User: The target is an NADPH-dependent FMN reductase-like domain-containing protein.

Target sequence: MNVLLFNGCSDTRPETTGRKLSAYLYQQLTDKGYTVTQVNVSDAHIPFFELRQPNPPAEVEAMVDAFMRSDLQIWLTPLYHGGMTGAMKNCLDWLELTARNEKPYLTDKVVGLVCWADGGQAMQGINAMDAVAKALRAWVIPYTVPLVKGQLYTDAHRRELSVEHTRKLDRLIALLGNARQSFALIS

Starting minibinder: GKQASSPSSREFFARLLDFTNQAAERGNLERYERLLQFFQELLEMVDNEEAQRQYAEQRERFAALRR

Predicted complex (target, then binder):
Amino acid sequence: MNVLLFNGCSDTRPETTGRKLSAYLYQQLTDKGYTVTQVNVSDAHIPFFELRQPNPPAEVEAMVDAFMRSDLQIWLTPLYHGGMTGAMKNCLDWLELTARNEKPYLTDKVVGLVCWADGGQAMQGINAMDAVAKALRAWVIPYTVPLVKGQLYTDAHRRELSVEHTRKLDRLIALLGNARQSFALIS
Amino acid sequence: GKQASSPSSREFFARLLDFTNQAAERGNLERYERLLQFFQELLEMVDNEEAQRQYAEQRERFAALRR
């Protein structure tokens, strides 16, 4: 079973919250026997979306293929101005290339949503991602993971995620697996 | 505490309900039970009164079919 980790954090620094959350999820998913693909918008080199692009760059084709091969997806974003990062939305716009596929966009994909914010408003990013995922025909798991960035770590050095937050991520993984099993007769 | 449901949770629960109805109509009790277990797991984590009522109705239907 294939899981895509789609990290929408556009910060290019190596020790970002998005990469730490992705690393935790990657480890937990691989431990459960999933095949995991990681896409980080910060280093995927995806150009601005062009509607009529007959020869999309190889980076775009690889990213779109990763979306199409997945059975499950987890989307991660910091809260930027009420929503996901602009780079993340730009990547998602390229899924238009699949409009004429037998299963276009994210049809029959199950998506889990993770967003963090400095304050208590990460649900704004969850709601914005939910609207886009729905428009792309995905099924969004009802359990979502809004997080407060300052509460993610056990100490100020940001070395380890707190147990409270790893429990939420573990619940998301378990529910995504059960959703895929329950929906197994979709195709 | 339970999480408040997202804006699209109604659609997800509606899809799940459709699958439970199909399993019941086809007499696939093994699939019906798996779907209800997943339905219950979601409701343990997410607060949704409409989905809770639908789940309760499906549990009664499952019990009747199992007899």

Model: All structures and binding outcomes here are a model's in silico predictions, not measurements.

User: What happens if binder Arg15, in the first helix, goes to Leu?

Model: Computed binding holds steady. Leucine lies against the target's Trp139 and Phe183, as arginine does, which suggests these rings mainly use arginine's hydrocarbon stem and can do without its charge. The starting design remains the current lead.

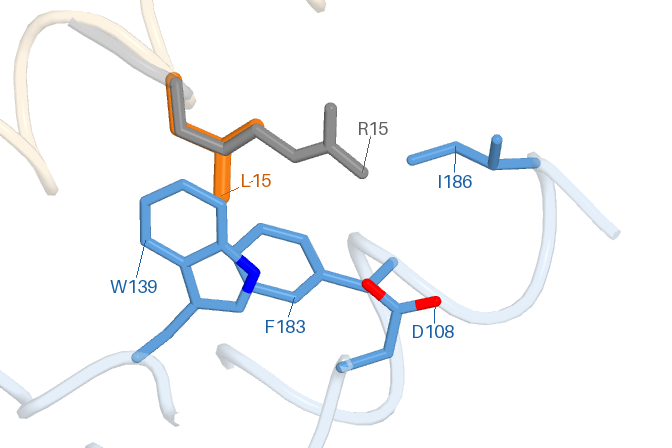
Arg15 to Leu near target Trp139 and Phe183, with the old side chain gray, the new one orange and target residues blue. Each close-up shows one of several predicted models, with close polar atoms joined by dashes; only those that persist from model to model count as bonds in the text.

User: What about Ser9 to Tyr with Phe38 to Ser?

Model: That design is far less likely to bind, by the model, which cannot place it reliably. In the current lead, Ser9 sits against target Pro142, while Phe38, in the second helix, covers target Leu175, Asn178 and Ala179. Crowding from tyrosine, loss of the hydrophobic ring, or both could be responsible.

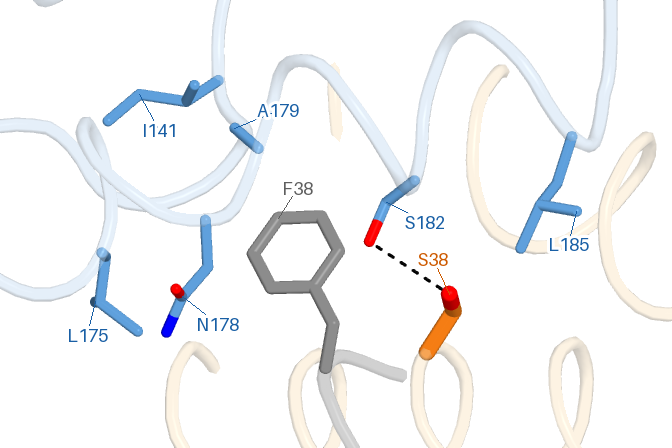
Phe38 to Ser, with target Leu175, Asn178 and Ala179.

User: And Ser6 to Thr, in the loop before the first helix?

Model: Computed binding goes up. Serine only grazes the target's Asp130, Pro142 and Thr144, whereas threonine hydrogen-bonds to Asp130. Its branched side chain may hold the hydroxyl in a better position. Binder Ser8, Phe19 and Arg31 also gain contact with target Val140, Ser182 and Ile186, respectively. The Thr6 design becomes the current lead.

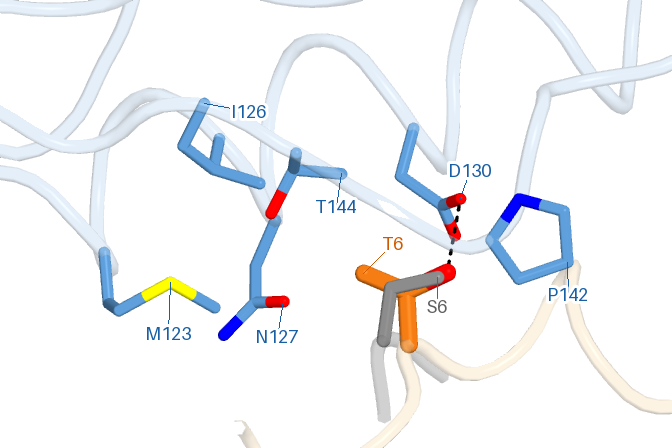
Ser6 to Thr, with target Asp130, Pro142 and Thr144.

User: How does Arg15 to His with Met45 to Leu do?

Model: It performs about like the current lead in silico, so neither swap is kept. Histidine stays against target Trp139 and adds a hydrogen bond to it. Leucine, in the second helix, preserves methionine's contacts with target Tyr143, Arg171 and Leu175, as a similarly sized hydrophobic residue might. Binder Phe19 trades target Ser182 for Trp139.

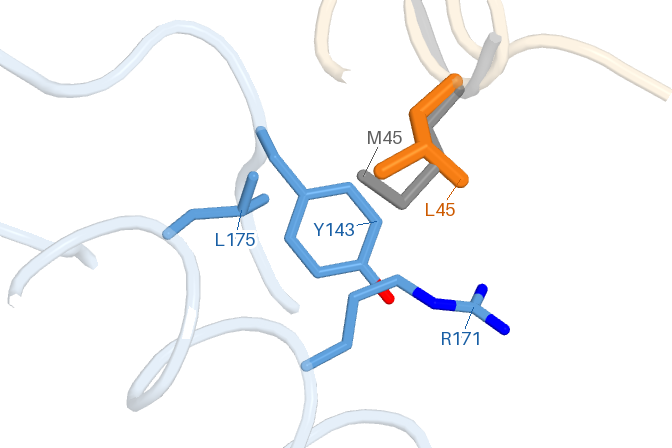
Met45 to Leu, with target Tyr143, Arg171 and Leu175.

User: Suppose Phe19 goes to Glu and Met45 to Ala.

Model: Computed binding goes down. Glutamate loses phenylalanine's contact with target Ser182 and puts a charge beside the nonpolar Phe183 and Ile186. Alanine still meets target Tyr143 but falls short of Arg171 and Leu175. Either swap could weaken the hydrophobic packing, and both are dropped.

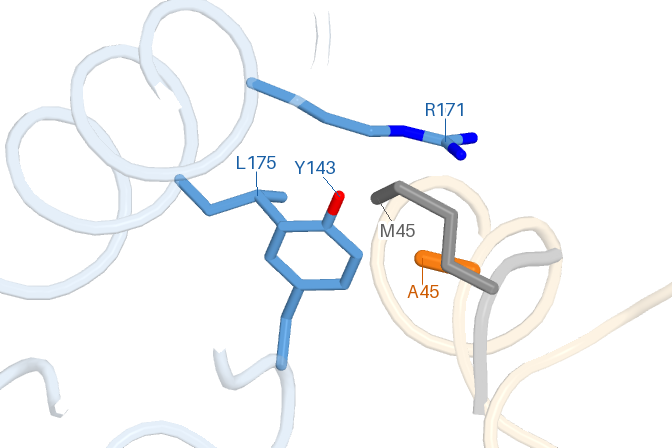
Met45 to Ala, with target Tyr143, Arg171 and Leu175.

User: What does Arg15 to His do alone?

Model: It underperforms the current lead in silico. Histidine rests against target Trp139, as arginine does, but forms no hydrogen bond this time, and binder Phe19 again shifts from target Ser182 to Trp139. Comparison with the earlier pair hints that Leu45 offsets a cost of His15, though the contacts don't show how.

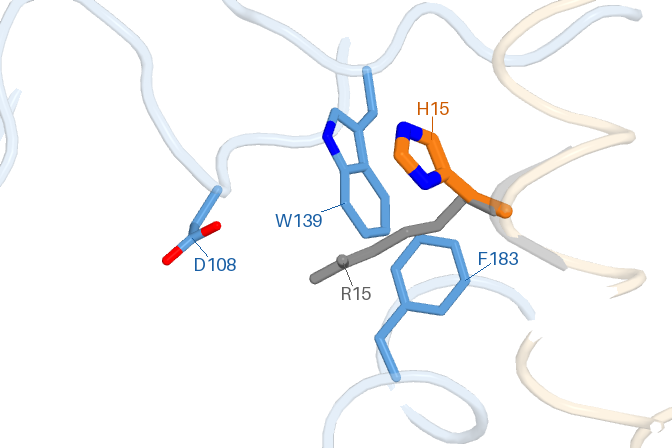
Arg15 to His, with target Trp139 and Phe183.

User: Next, Phe19 to Tyr with Leu42 to Lys?

Model: Computed binding falls sharply, and no dependable bound structure emerges. In the current lead, Leu42 nestles against target Ile141, Pro142 and Leu175, where burying a charge would probably be costly. Tyrosine also adds a hydroxyl to a ring that lies by target Phe183 and Ile186, so the effects can't be separated.

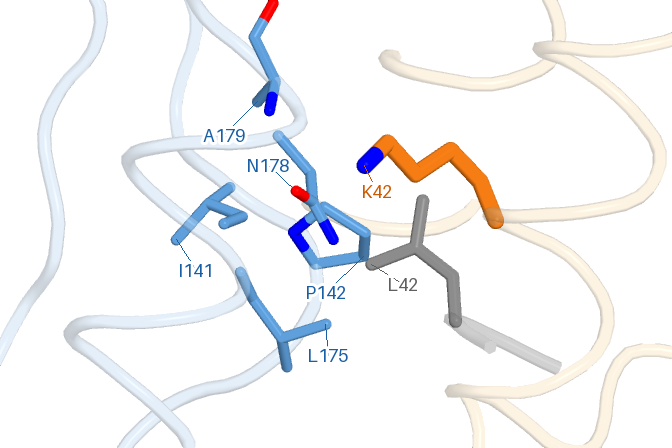
Leu42 to Lys, with target Ile141, Pro142 and Leu175.

User: And Pro7 to Gly with Phe38 to Met?

Model: The design is less likely to bind, by the model. Proline, at the start of the first helix, only brushes target Asn127 and Asp130. Glycine makes a backbone hydrogen bond to Asp130 but may loosen the helix. Methionine keeps target Asn178 and Ala179 while losing Leu175, so it may fill that site less well than phenylalanine.

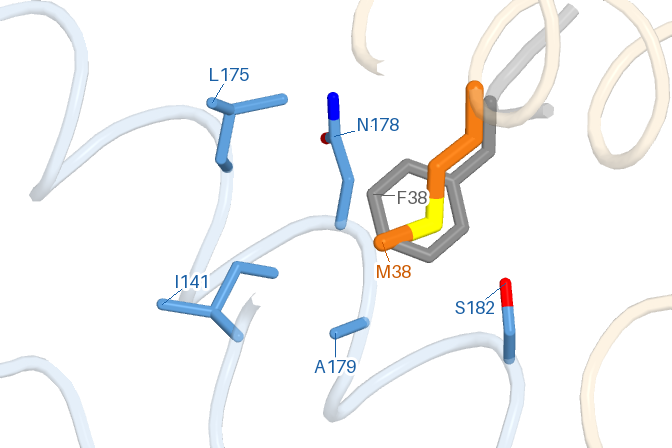
Phe38 to Met, with target Leu175, Asn178 and Ala179.

User: What if Glu41, in the second helix, is shortened to Asp?

Model: Computed binding is essentially unchanged. Glutamate's hydrogen bond to target Asn178 disappears, and aspartate only skims Asn178 and Leu175. That bond seems to contribute little. The current lead keeps Glu41.

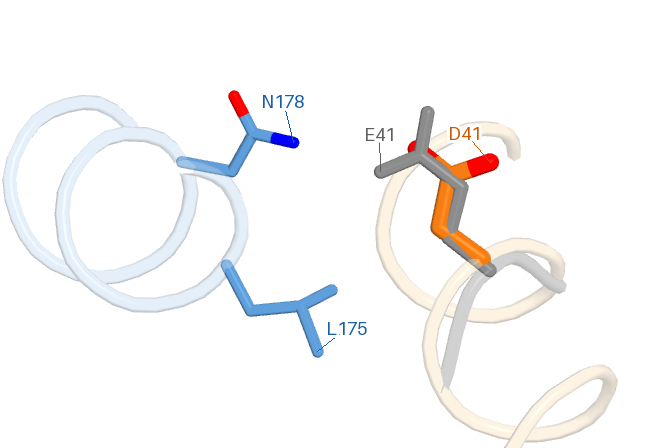
Glu41 to Asp, with target Leu175 and Asn178.

User: How about Glu11 to Ala with Arg15 to His?

Model: This design outperforms the current lead in silico. Alanine, in the first helix, gives up glutamate's salt bridge to target Lys134 and makes only faint contact with Trp139. Histidine now hydrogen-bonds to Trp139 and also reaches target Phe183, while binder Phe19 loses target Ser182.

Since His15 alone lowers predicted binding, Ala11 appears to help in its company, perhaps by letting the histidine settle against those rings. Both swaps join Thr6 in the current lead.

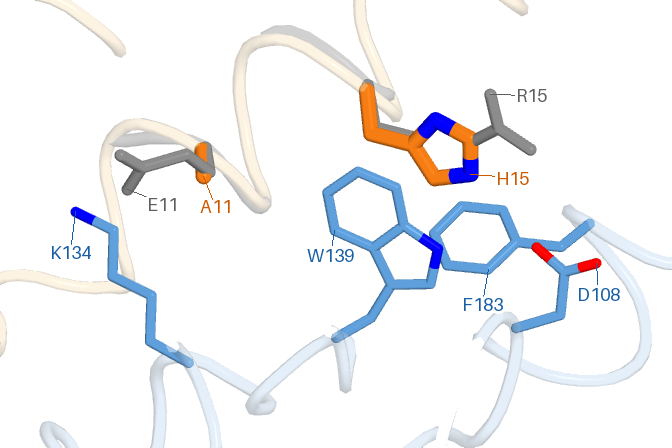
Arg15 to His and Glu11 to Ala, with target Lys134, Trp139 and Phe183.

User: From there, Ala11 to Ile with His15 to Leu?

Model: Computed binding goes down. Isoleucine makes fuller contact with target Trp139 and reaches Lys134. Leucine keeps Trp139 and Phe183 but cannot make histidine's hydrogen bond. Binder Gln22 also loses target Ile186, and Phe38 loses Ser182. The missing bond or extra bulk at position 11 could explain the drop, though Leu15 is tolerated in the starting design.

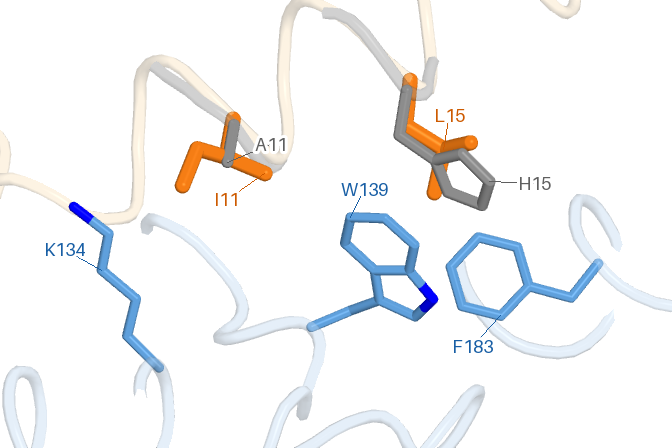
His15 to Leu and Ala11 to Ile, with target Lys134, Trp139 and Phe183.

User: What does Ser9 to Gly do?

Model: By the model, it makes binding less likely. Serine fits against target Pro142, whereas glycine scarcely reaches it. Binder His15 also loses its hydrogen bond to target Trp139 and its contact with Phe183, and Gln22 leaves target Ile186. Glycine's flexibility may unsettle the first helix, so Ser9 stays.

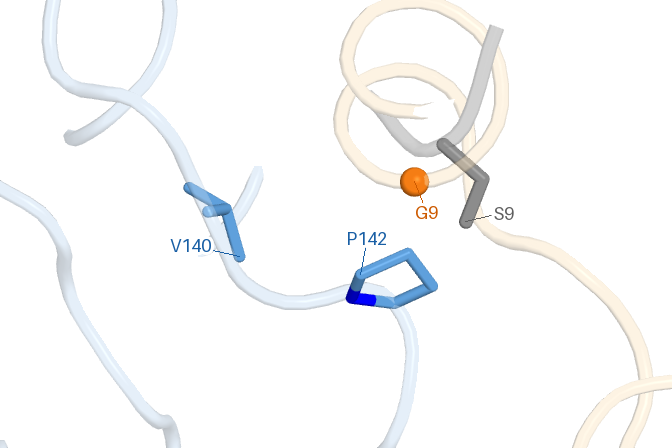
Ser9 to Gly, with target Val140 and Pro142.

User: And Ala11 to Leu with Phe12 to Leu?

Model: The design underperforms badly in silico, leaving its placement on the target uncertain. In the current lead, Phe12 is surrounded by target Trp139, Val140, Ile141, Pro142, Ala179 and Phe183. Leucine may be too small for that largely hydrophobic pocket, although added bulk at position 11, beside target Trp139, could also contribute.

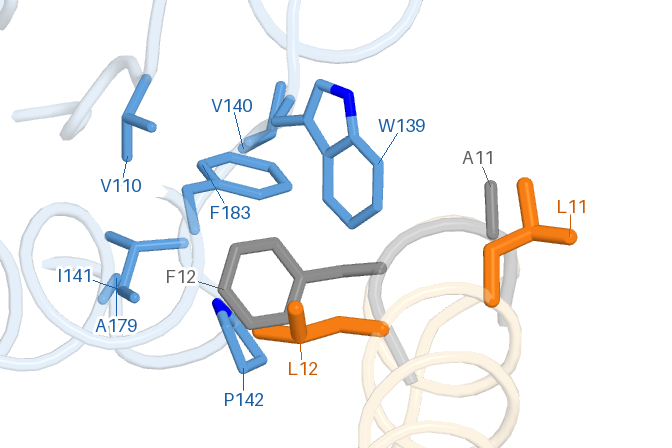
Phe12 to Leu and Ala11 to Leu, with target Trp139, Ile141, Pro142 and Phe183.

User: What about Thr6 to Leu with Ser8 to Tyr?

Model: Computed binding drops steeply. Leucine touches target Asp130 and Thr144 but lacks threonine's hydrogen bond. Serine bonds to Asp130 through both backbone and side chain and touches target Val140. Tyrosine loses all of this, instead lying against target Lys134 with a backbone hydrogen bond. Together, the swaps remove the hydrogen bonds around Asp130, a plausible cause of the decline.

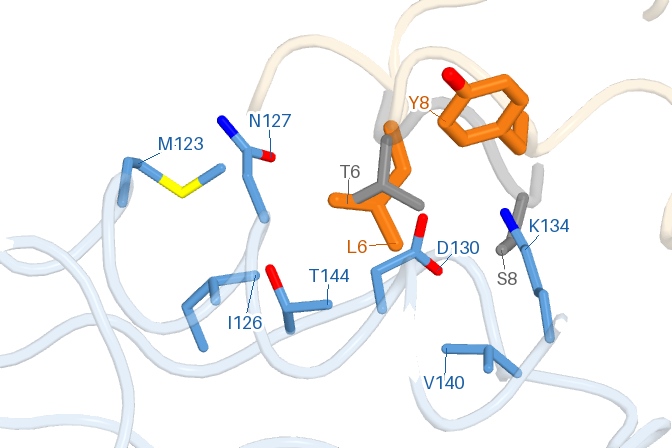
Thr6 to Leu and Ser8 to Tyr, with target Asp130, Lys134 and Thr144.

User: And Arg34 to Lys, in the second helix?

Model: The design is about as likely to bind as the current lead, by the model. Neither side chain makes lasting contact with the target, and the positive charge is preserved. Binder Thr6 sits a little more snugly against target Asp130, to no evident benefit, and the swap is not kept.

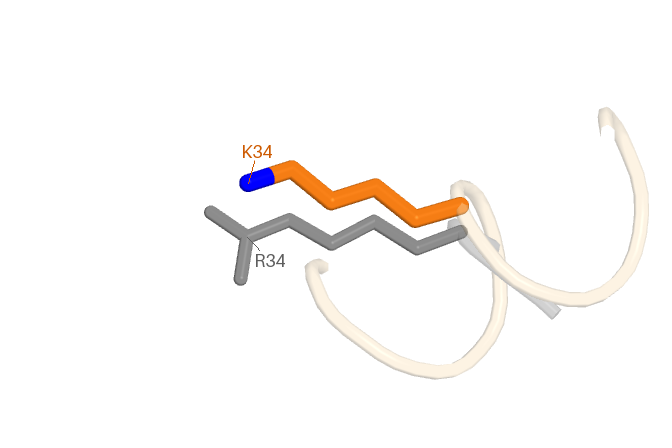
Arg34 to Lys, with no target residue close enough to be drawn.

User: Which design is best overall, and what does this target want?

Model: The best carries Ser6 to Thr, Glu11 to Ala and Arg15 to His. It is far more likely to bind than the start, by the model, and its predicted interface is confident.

Final sequence: GKQASTPSSRAFFAHLLDFTNQAAERGNLERYERLLQFFQELLEMVDNEEAQRQYAEQRERFAALRR

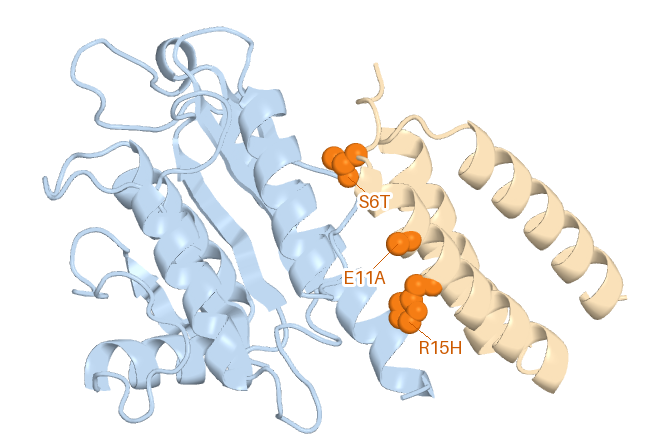
The whole final complex, with the target pale blue, the binder pale orange and side chains that differ from the start as orange spheres.

The predictions favor a hydrophobic core: binder Phe12 in the pocket around target Trp139, Ile141 and Pro142, Phe19 against Phe183 and Ile186, and Phe38 and Leu42 around Leu175. Position 45 takes methionine or leucine against target Tyr143 and Arg171. Designs that shrink these residues or add charge to them fare worse, though always with another swap alongside.

Beside that core, the predictions favor small hydroxyl side chains, with binder Thr6 and Ser8 bonding to target Asp130 and Ser9 against Pro142. His15 suits target Trp139 when paired with a small Ala11, while the salt bridge to Lys134, the bond from Glu41 and the choice of arginine or lysine at 34 appear dispensable. They argue against glycine at binder position 9 and, more tentatively, against bulky replacements at 6, 8, 9 and 11.